Researcher: Which surface of the target does the binder cover?

Modeller: A largely hydrophobic patch formed by one helix and a neighbouring strand, with charged residues around its rim. The target is a polymerase beta nucleotidyltransferase domain-containing protein from Spirochaetota, possibly just one domain of it.

Researcher: Here is the target sequence: MDIDISRVREFLREKQARRRSRLEERLKQAQEDAGRIIEHFGRRYSPRRIYQWGSLVETRNFSEISDIDIGVEGLSGPEQYFAMLGDAMSMTRFPVDLLELDKLGAETADHIRRRGRLVYERPAAG

And here is the starting minibinder: MSRRRRLPRQNRQAYETFQELIERGSSDEAIERSLDLAERFARRFGRPFIRQLKRLVRRRARRRR

Predicted starting complex, target first:
Amino acid sequence: MDIDISRVREFLREKQARRRSRLEERLKQAQEDAGRIIEHFGRRYSPRRIYQWGSLVETRNFSEISDIDIGVEGLSGPEQYFAMLGDAMSMTRFPVDLLELDKLGAETADHIRRRGRLVYERPAAG
Amino acid sequence: MSRRRRLPRQNRQAYETFQELIERGSSDEAIERSLDLAERFARRFGRPFIRQLKRLVRRRARRRR
Repeated sequence: MDIDISRVREFLREKQARRRSRLEERLKQAQEDAGRIIEHFGRRYSPRRIYQWGSLVETRNFSEISDIDIGVEGLSGPEQYFAMLGDAMSMTRFPVDLLELDKLGAETADHIRRRGRLVYERPAAG
Repeated sequence: MSRRRRLPRQNRQAYETFQELIERGSSDEAIERSLDLAERFARRFGRPFIRQLKRLVRRRARRRR
């Protein structure tokens, strides 16, 4: 069997390069959407804190199935949670995972805070 | 045959938040808006999750009779 190994290797490298390029563009779009969502949450709902976490922060883990992962603290109640979730889902085509960190176990919430990034904090009164 | 499935962490928290919405005595309108949101985005929540939310709403309606 006469297979040109050099052409096969070139094909595989080109295929992987195209996948990397698509993932980089997808990551950029997801990060832009997340930024708009976080800014919107701060303006409309003024939660105590917002964290971004997951593969938009640890980008070496980003893949074709990655979510926009957002943690929030200090919501006024369950109505606000669903309002925020609905808003976020309308602002992006990416799946959104919205977690209330102050309703998780302390160890789980602390892990998310350490691996994540504080991206909004409610201004102090006065 | 197992019929119990563990909800993903994010779906579990959304389910528990919906339970809180029901248990706080939120208005029928607030509950319906929240369910409508979940149904509009059913692809993101999954069919089993939506069925569980609907069971909660039906259970509440029965208790109010």

How should I read the comparisons?

Modeller: The structures and binding effects are all computed, and only experiments could confirm them. Each design makes one change to the template, meaning the best binder so far, whose two helices lie across that patch.

Researcher: What does glutamine in place of Arg44 do, in the binder's second helix?

Modeller: It is predicted to improve binding, and this design becomes the template. Both side chains rest against the target's Met89 and Pro95, so the contacts don't explain the gain. A neutral residue might suit these nonpolar neighbours, but that is a guess.

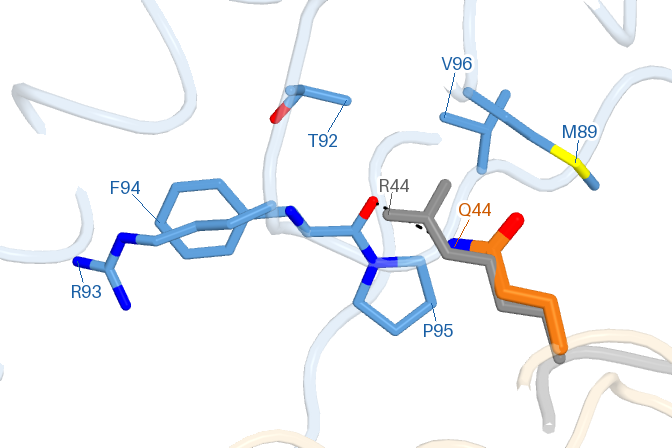
Glutamine in place of Arg44 near the target's Met89 and Pro95, with the old side chain gray, the new one orange and target residues blue. Here and below, any dashes link polar atoms that lie close in one sampled model; some don't hold up in repeat predictions, and the text doesn't count them.

Researcher: And alanine in place of Thr17, in the first helix?

Modeller: That design is predicted to bind more tightly and is carried forward. Threonine's hydrogen bond to the target's Glu100 disappears, while alanine still touches Pro78, Tyr81 and Phe82. A small, helix-friendly side chain may fit among those rings well enough to outweigh the lost bond.

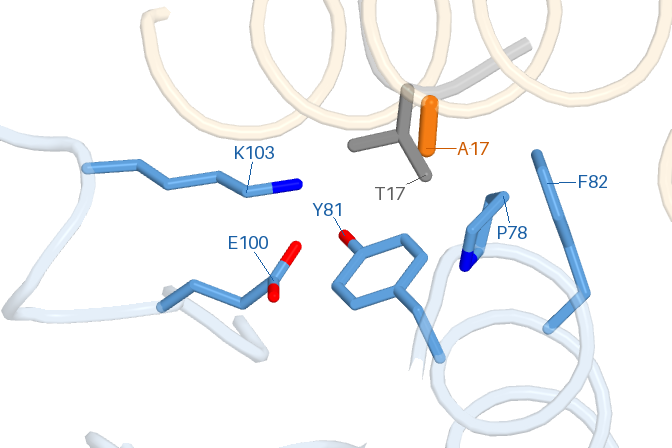
Alanine in place of Thr17, with the target's Pro78, Tyr81, Phe82 and Glu100.

Researcher: What about valine in place of Leu37?

Modeller: Binding is predicted to improve, so valine stays. From the second helix, both residues reach the target's Phe82, Leu85 and Gly86. Perhaps the shorter side chain lets the helices sit together more comfortably, though the unchanged contacts cannot establish that.

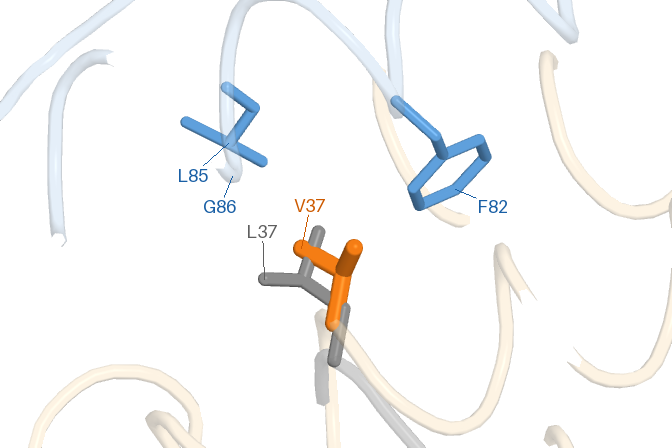
Valine in place of Leu37, with the target's Phe82, Leu85 and Gly86.

Researcher: Suppose we go back to arginine in place of Gln44.

Modeller: Predicted binding is about the same, and the template keeps glutamine. Here glutamine touches the target's Pro95 and hydrogen-bonds to the Val96 backbone. Arginine leans on Met89 instead, and the binder's Val37 loses touch with the target's Leu85. Glutamine's earlier advantage therefore looks uncertain, or dependent on the surrounding residues.

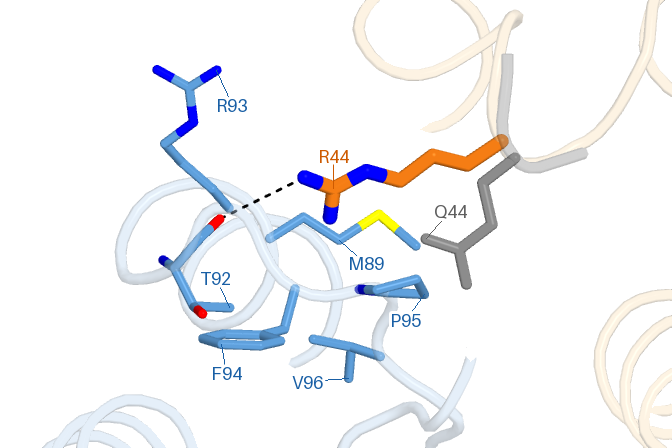
Arginine in place of Gln44, with the target's Met89, Pro95 and Val96.

Researcher: How does methionine in place of Gln10 fare?

Modeller: It is predicted to bind more tightly, giving a new template. Glutamine, early in the first helix, lies against the target's Asp97 and hydrogen-bonds to the Val96 backbone. Methionine gives up that bond, keeps Asp97 and reaches Leu85. Its flexible, nonpolar chain plausibly suits the hydrophobic stretch between the target's helix and strand.

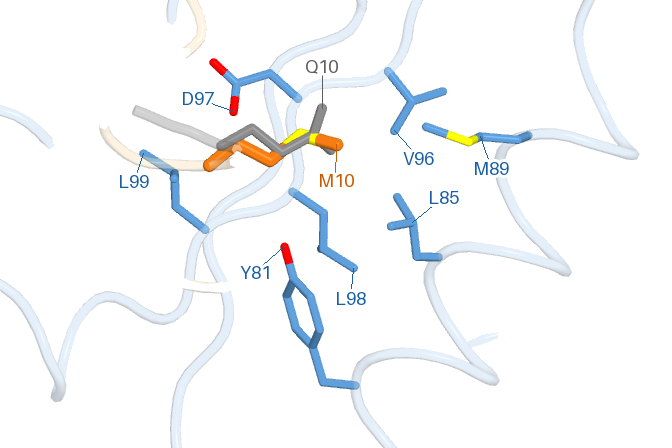
Methionine in place of Gln10, with the target's Leu85, Val96 and Asp97.

Researcher: In the binder's N-terminal loop, what about lysine in place of Arg5?

Modeller: The prediction hardly moves, so arginine remains. It forms a salt bridge with the target's Asp67 and touches Pro95, whereas lysine finds no lasting partner. Those contacts seem to contribute little, perhaps because they are exposed to water.

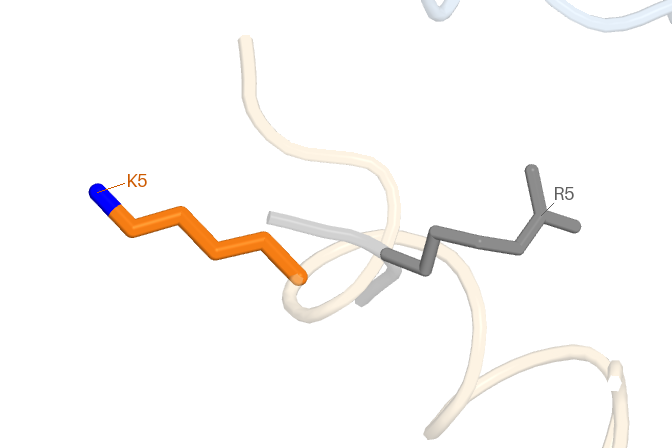
Lysine in place of Arg5, with the old binder laid onto the new pose and no target residue near enough to draw.

Researcher: And next door, lysine in place of Arg6?

Modeller: Binding is predicted to stay much as it is, and the template stands. Neither residue holds a steady contact with the target, and the charge is conserved. Elsewhere, the binder's Arg3 picks up the target's Pro95 while the binder's Met10 slips off Leu85, with no evident net effect.

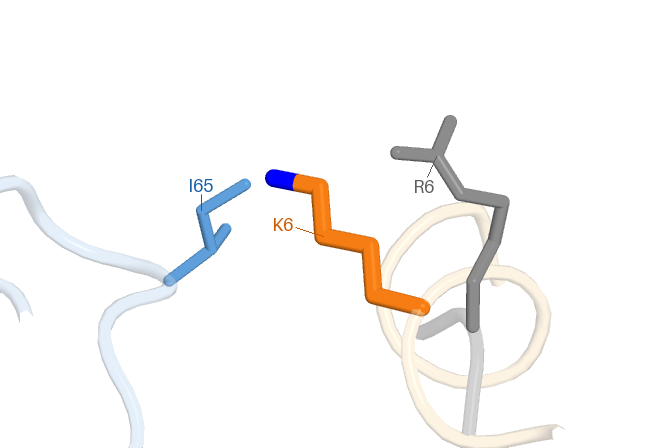
Lysine in place of Arg6, with the target's Ile65.

Researcher: What happens with serine in place of Gln13?

Modeller: This change is predicted to impair binding and is dropped. Glutamine extends from the first helix to lie against the target's Leu99 and Glu100, hydrogen-bonding to the Glu100 backbone. Serine only grazes Tyr81, Leu98 and Leu99, so it is probably too short for the job. Nearby, the binder's Ala17 trades the target's Pro78 for Tyr81, and the binder's Val37 loses Leu85.

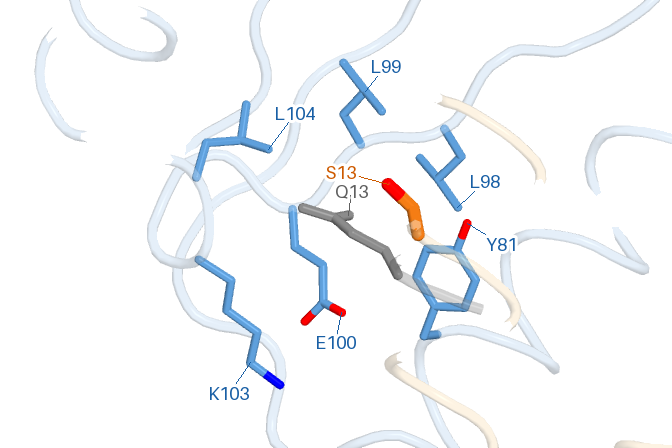
Serine in place of Gln13, with the target's Tyr81, Leu98, Leu99 and Glu100.

Researcher: Alanine in place of Leu21, further along that helix?

Modeller: The design is predicted to bind far more weakly, so leucine stays. It spans the target's Pro78, Glu79 and Phe82, while alanine reaches only Pro78, likely leaving a hydrophobic gap. The target's Glu79 also exchanges its salt bridge with the binder's Arg33 for a hydrogen bond with Ser26.

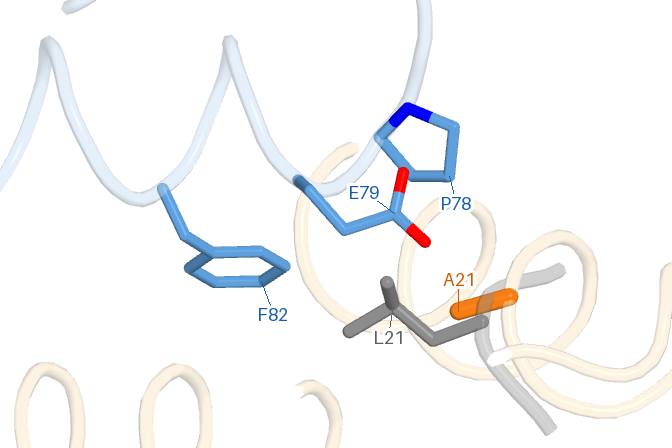
Alanine in place of Leu21, with the target's Pro78, Glu79 and Phe82.

Researcher: What does leucine in place of Phe18 give?

Modeller: It is predicted to impair binding severely, and phenylalanine is retained. Both touch the target's Phe82, but leucine may lack the broad, flat face needed to cover that ring or brace the binder's helices. The binder's Phe45 loses the target's Leu85. New contacts from the binder's Arg6 to Asp69, and from its Arg40 to Gly86 and Met89, do not compensate.

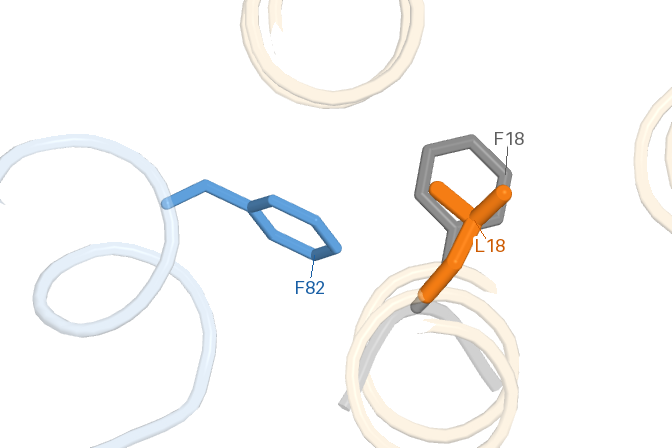
Leucine in place of Phe18, with the target's Phe82.

Researcher: And aspartate in place of Phe41, in the second helix?

Modeller: Much weaker binding is predicted, so the template is unchanged. Aspartate still meets the target's Met89, but putting a charge where an aromatic ring covers a nonpolar side chain probably carries a heavy cost in lost hydration. The disturbance spreads, with the binder's Gln13, Ala17 and Arg33 losing contacts to the target's Glu100, Pro78 and Glu79 respectively.

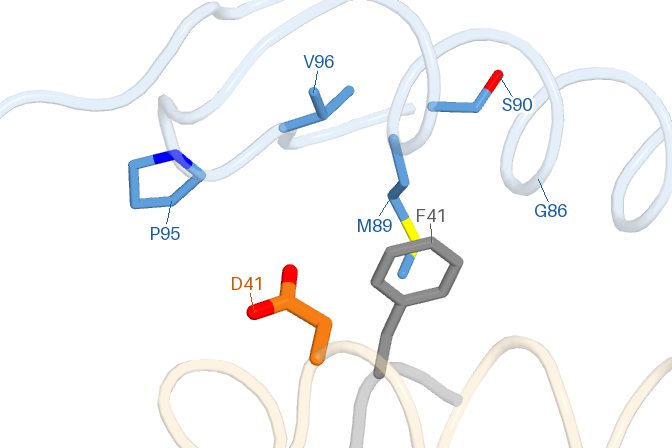
Aspartate in place of Phe41, with the target's Gly86, Met89 and Pro95.

Researcher: How about leucine in place of Ala14?

Modeller: That design is predicted to bind more weakly and is set aside. Alanine, in the first helix, sits against the target's Phe82, and leucine adds Tyr81. However, the binder's Ala17 loses the target's Pro78, its Arg33 loses the salt bridge to Glu79, and its Gln44 loses the hydrogen bond to Val96. The extra bulk seems to wedge the binder out of position.

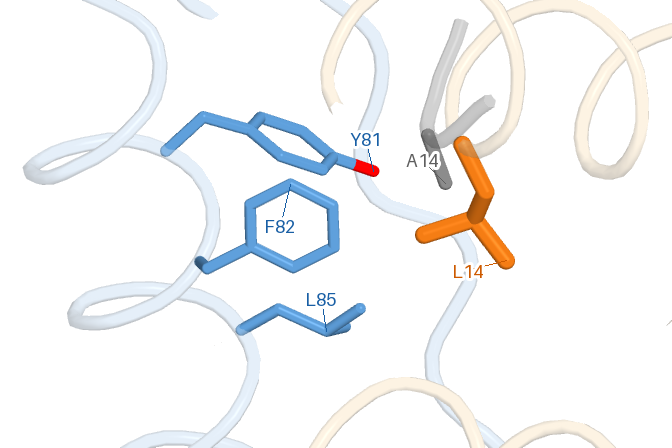
Leucine in place of Ala14, with the target's Tyr81, Phe82 and Leu85.

Researcher: What about lysine in place of Gln13?

Modeller: Lysine is predicted to impair binding, so glutamine stays. The new side chain moves to the target's Leu104, abandoning Leu99 and the backbone bond to Glu100. The binder's Ala14, Ala17 and Arg33 also lose contacts. Taken with serine, this suggests that length alone is insufficient and that glutamine's well-placed amide matters.

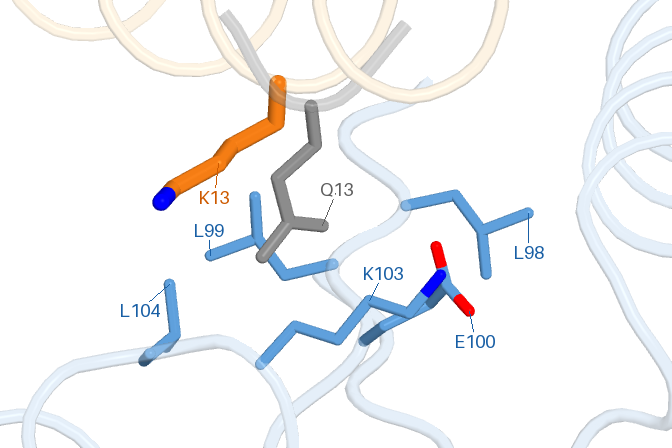
Lysine in place of Gln13, with the target's Leu99, Glu100 and Leu104.

Researcher: Tyrosine in place of Arg40?

Modeller: It is predicted to bind much more weakly and is not kept. Arginine, in the second helix, only brushes the target's Gly86 and Ser90. With tyrosine, the binder has no reliably predicted placement, so the contacts cannot tell us why.

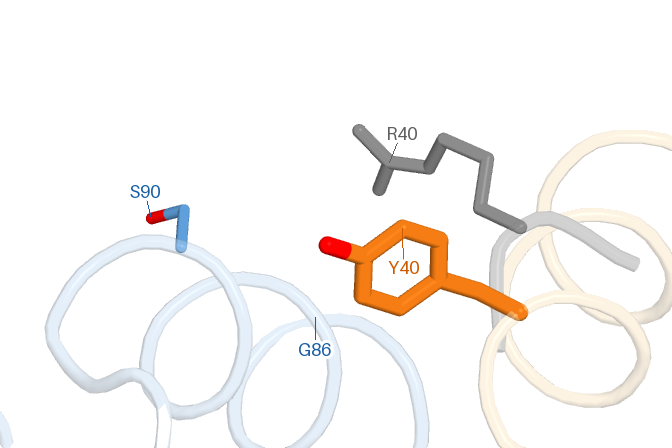
Tyrosine in place of Arg40, with the target's Gly86 and Ser90.

Researcher: And asparagine in place of Arg9, early in the first helix?

Modeller: Predicted binding is essentially level, and arginine remains. Its long chain lies on the target's Leu99, while asparagine makes no persistent contact. The binder shifts, bringing its Pro8 against the target's Leu104 and Thr108 and taking its Met10 off Leu85. Those gains and losses may cancel.

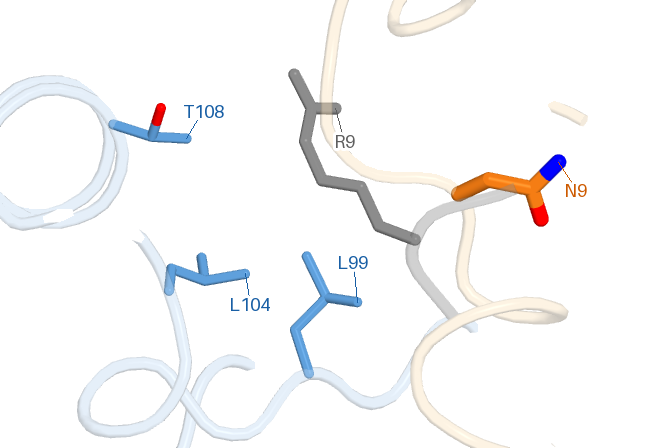
Asparagine in place of Arg9, with the target's Leu99, Leu104 and Thr108.

Researcher: What does alanine in place of Arg24 do, at the other end of that helix?

Modeller: It makes no appreciable difference to predicted binding, so the template stays as it is. Arginine touches the target's Pro78 and alanine does not. That contact at the rim appears dispensable, perhaps because the binder's Glu20 and Leu21 already cover the proline.

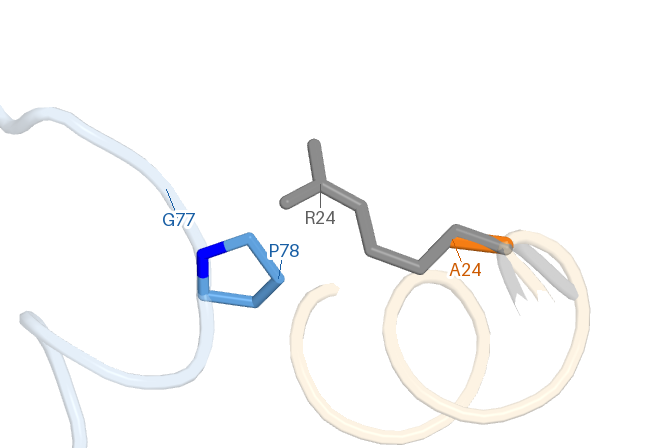
Alanine in place of Arg24, with the target's Gly77 and Pro78.

Researcher: Back in the N-terminal loop, how does tyrosine in place of Leu7 fare?

Modeller: This design is predicted to bind more tightly and becomes the template. Leucine touches only the target's Asp97. Tyrosine keeps that contact, extends over Pro95 and Asp67, and hydrogen-bonds to Asp67. A ring with a polar tip seems well matched to a proline flanked by acidic residues. The gain comes even though the binder's Met10 leaves the target's Leu85.

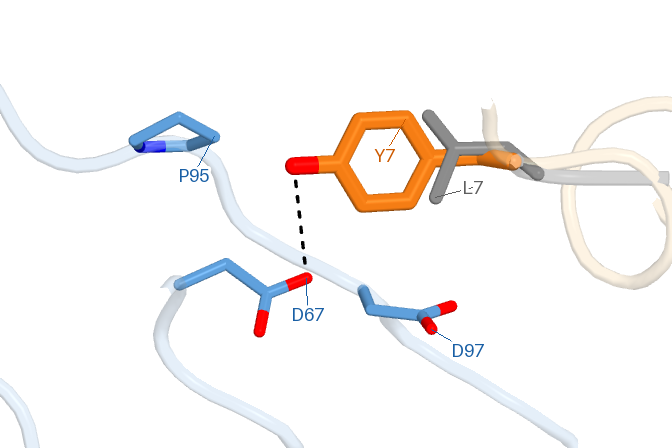
Tyrosine in place of Leu7, with the target's Asp67, Pro95 and Asp97.

Researcher: On this template, what happens with leucine in place of Phe18?

Modeller: Again it is predicted to impair binding sharply, and phenylalanine stays. Leucine still touches the target's Phe82, and the binder's Met10 and Arg40 pick up Leu85 and Met89. But the binder's Phe45 again loses the target's Leu85, and its Gln44 loses the bond to Val96. The repeat suggests that the ring helps position the second helix.

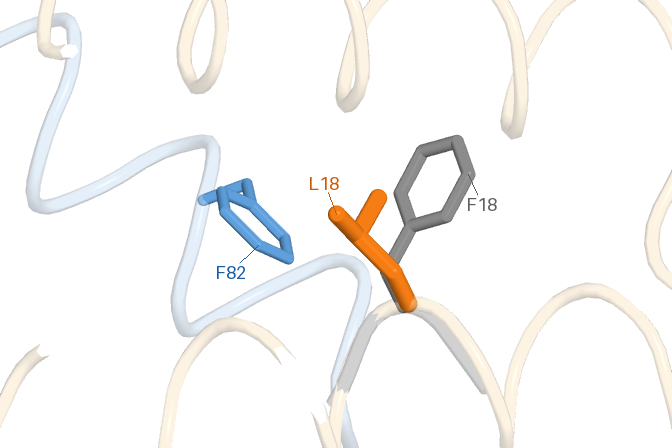
Leucine in place of Phe18, with the target's Phe82.

Researcher: And glycine in place of Ala30, in the second helix?

Modeller: Glycine is predicted to impair binding, so alanine is kept. Its methyl group rests against the target's Glu79, a contact glycine loses, although the binder's Met10 regains the target's Leu85. Glycine also tends to loosen helices, which may add to the cost.

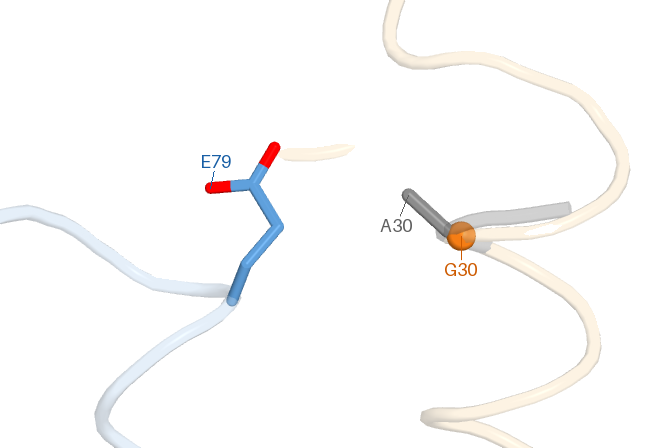
Glycine in place of Ala30, with the target's Glu79.

Researcher: Which design comes out best overall?

Modeller: The one with tyrosine in place of Leu7, methionine in place of Gln10, alanine in place of Thr17, valine in place of Leu37 and glutamine in place of Arg44. It is predicted to bind far more tightly than the starting binder, with a confidently modelled interface. Its sequence is: MSRRRRYPRMNRQAYEAFQELIERGSSDEAIERSLDVAERFARQFGRPFIRQLKRLVRRRARRRR

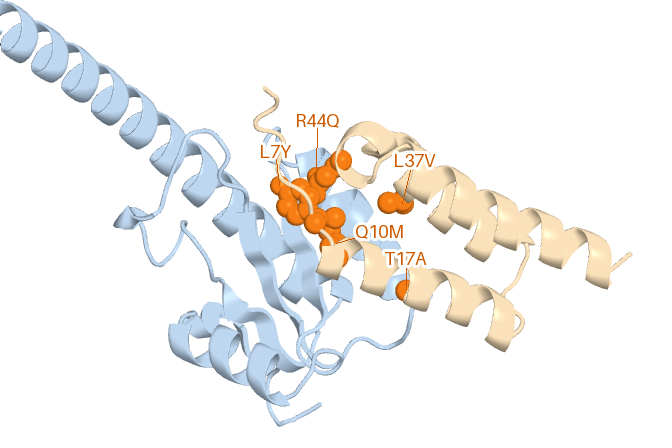
The final complex, with the target pale blue, the binder pale orange and the side chains that differ from the start as orange spheres.

Researcher: So what does this target want from a binder?

Modeller: The predictions favor closely fitted nonpolar cover over its Pro78, Phe82, Leu85 and Met89. On the binder, that means substantial side chains at Phe18, Leu21 and Phe41, with compact ones at Ala14, Ala17, Ala30 and Val37. Along the target's strand and adjoining loops, they favor the binder's flexible Met10, the amide of Gln13 reaching the Glu100 backbone, and Tyr7 lying over Pro95 while bonding to Asp67. The preference for glutamine at binder position 44 is less certain, and positions 5, 6, 9 and 24 tolerate the changes tried.

They argue against shrinking the binder's Phe18 or Leu21, putting aspartate at 41, crowding position 14, or using serine or lysine at 13, glycine at 30 or tyrosine at 40. Gaining a contact is not enough in these models, where a side chain also has to leave the rest of the interface well seated.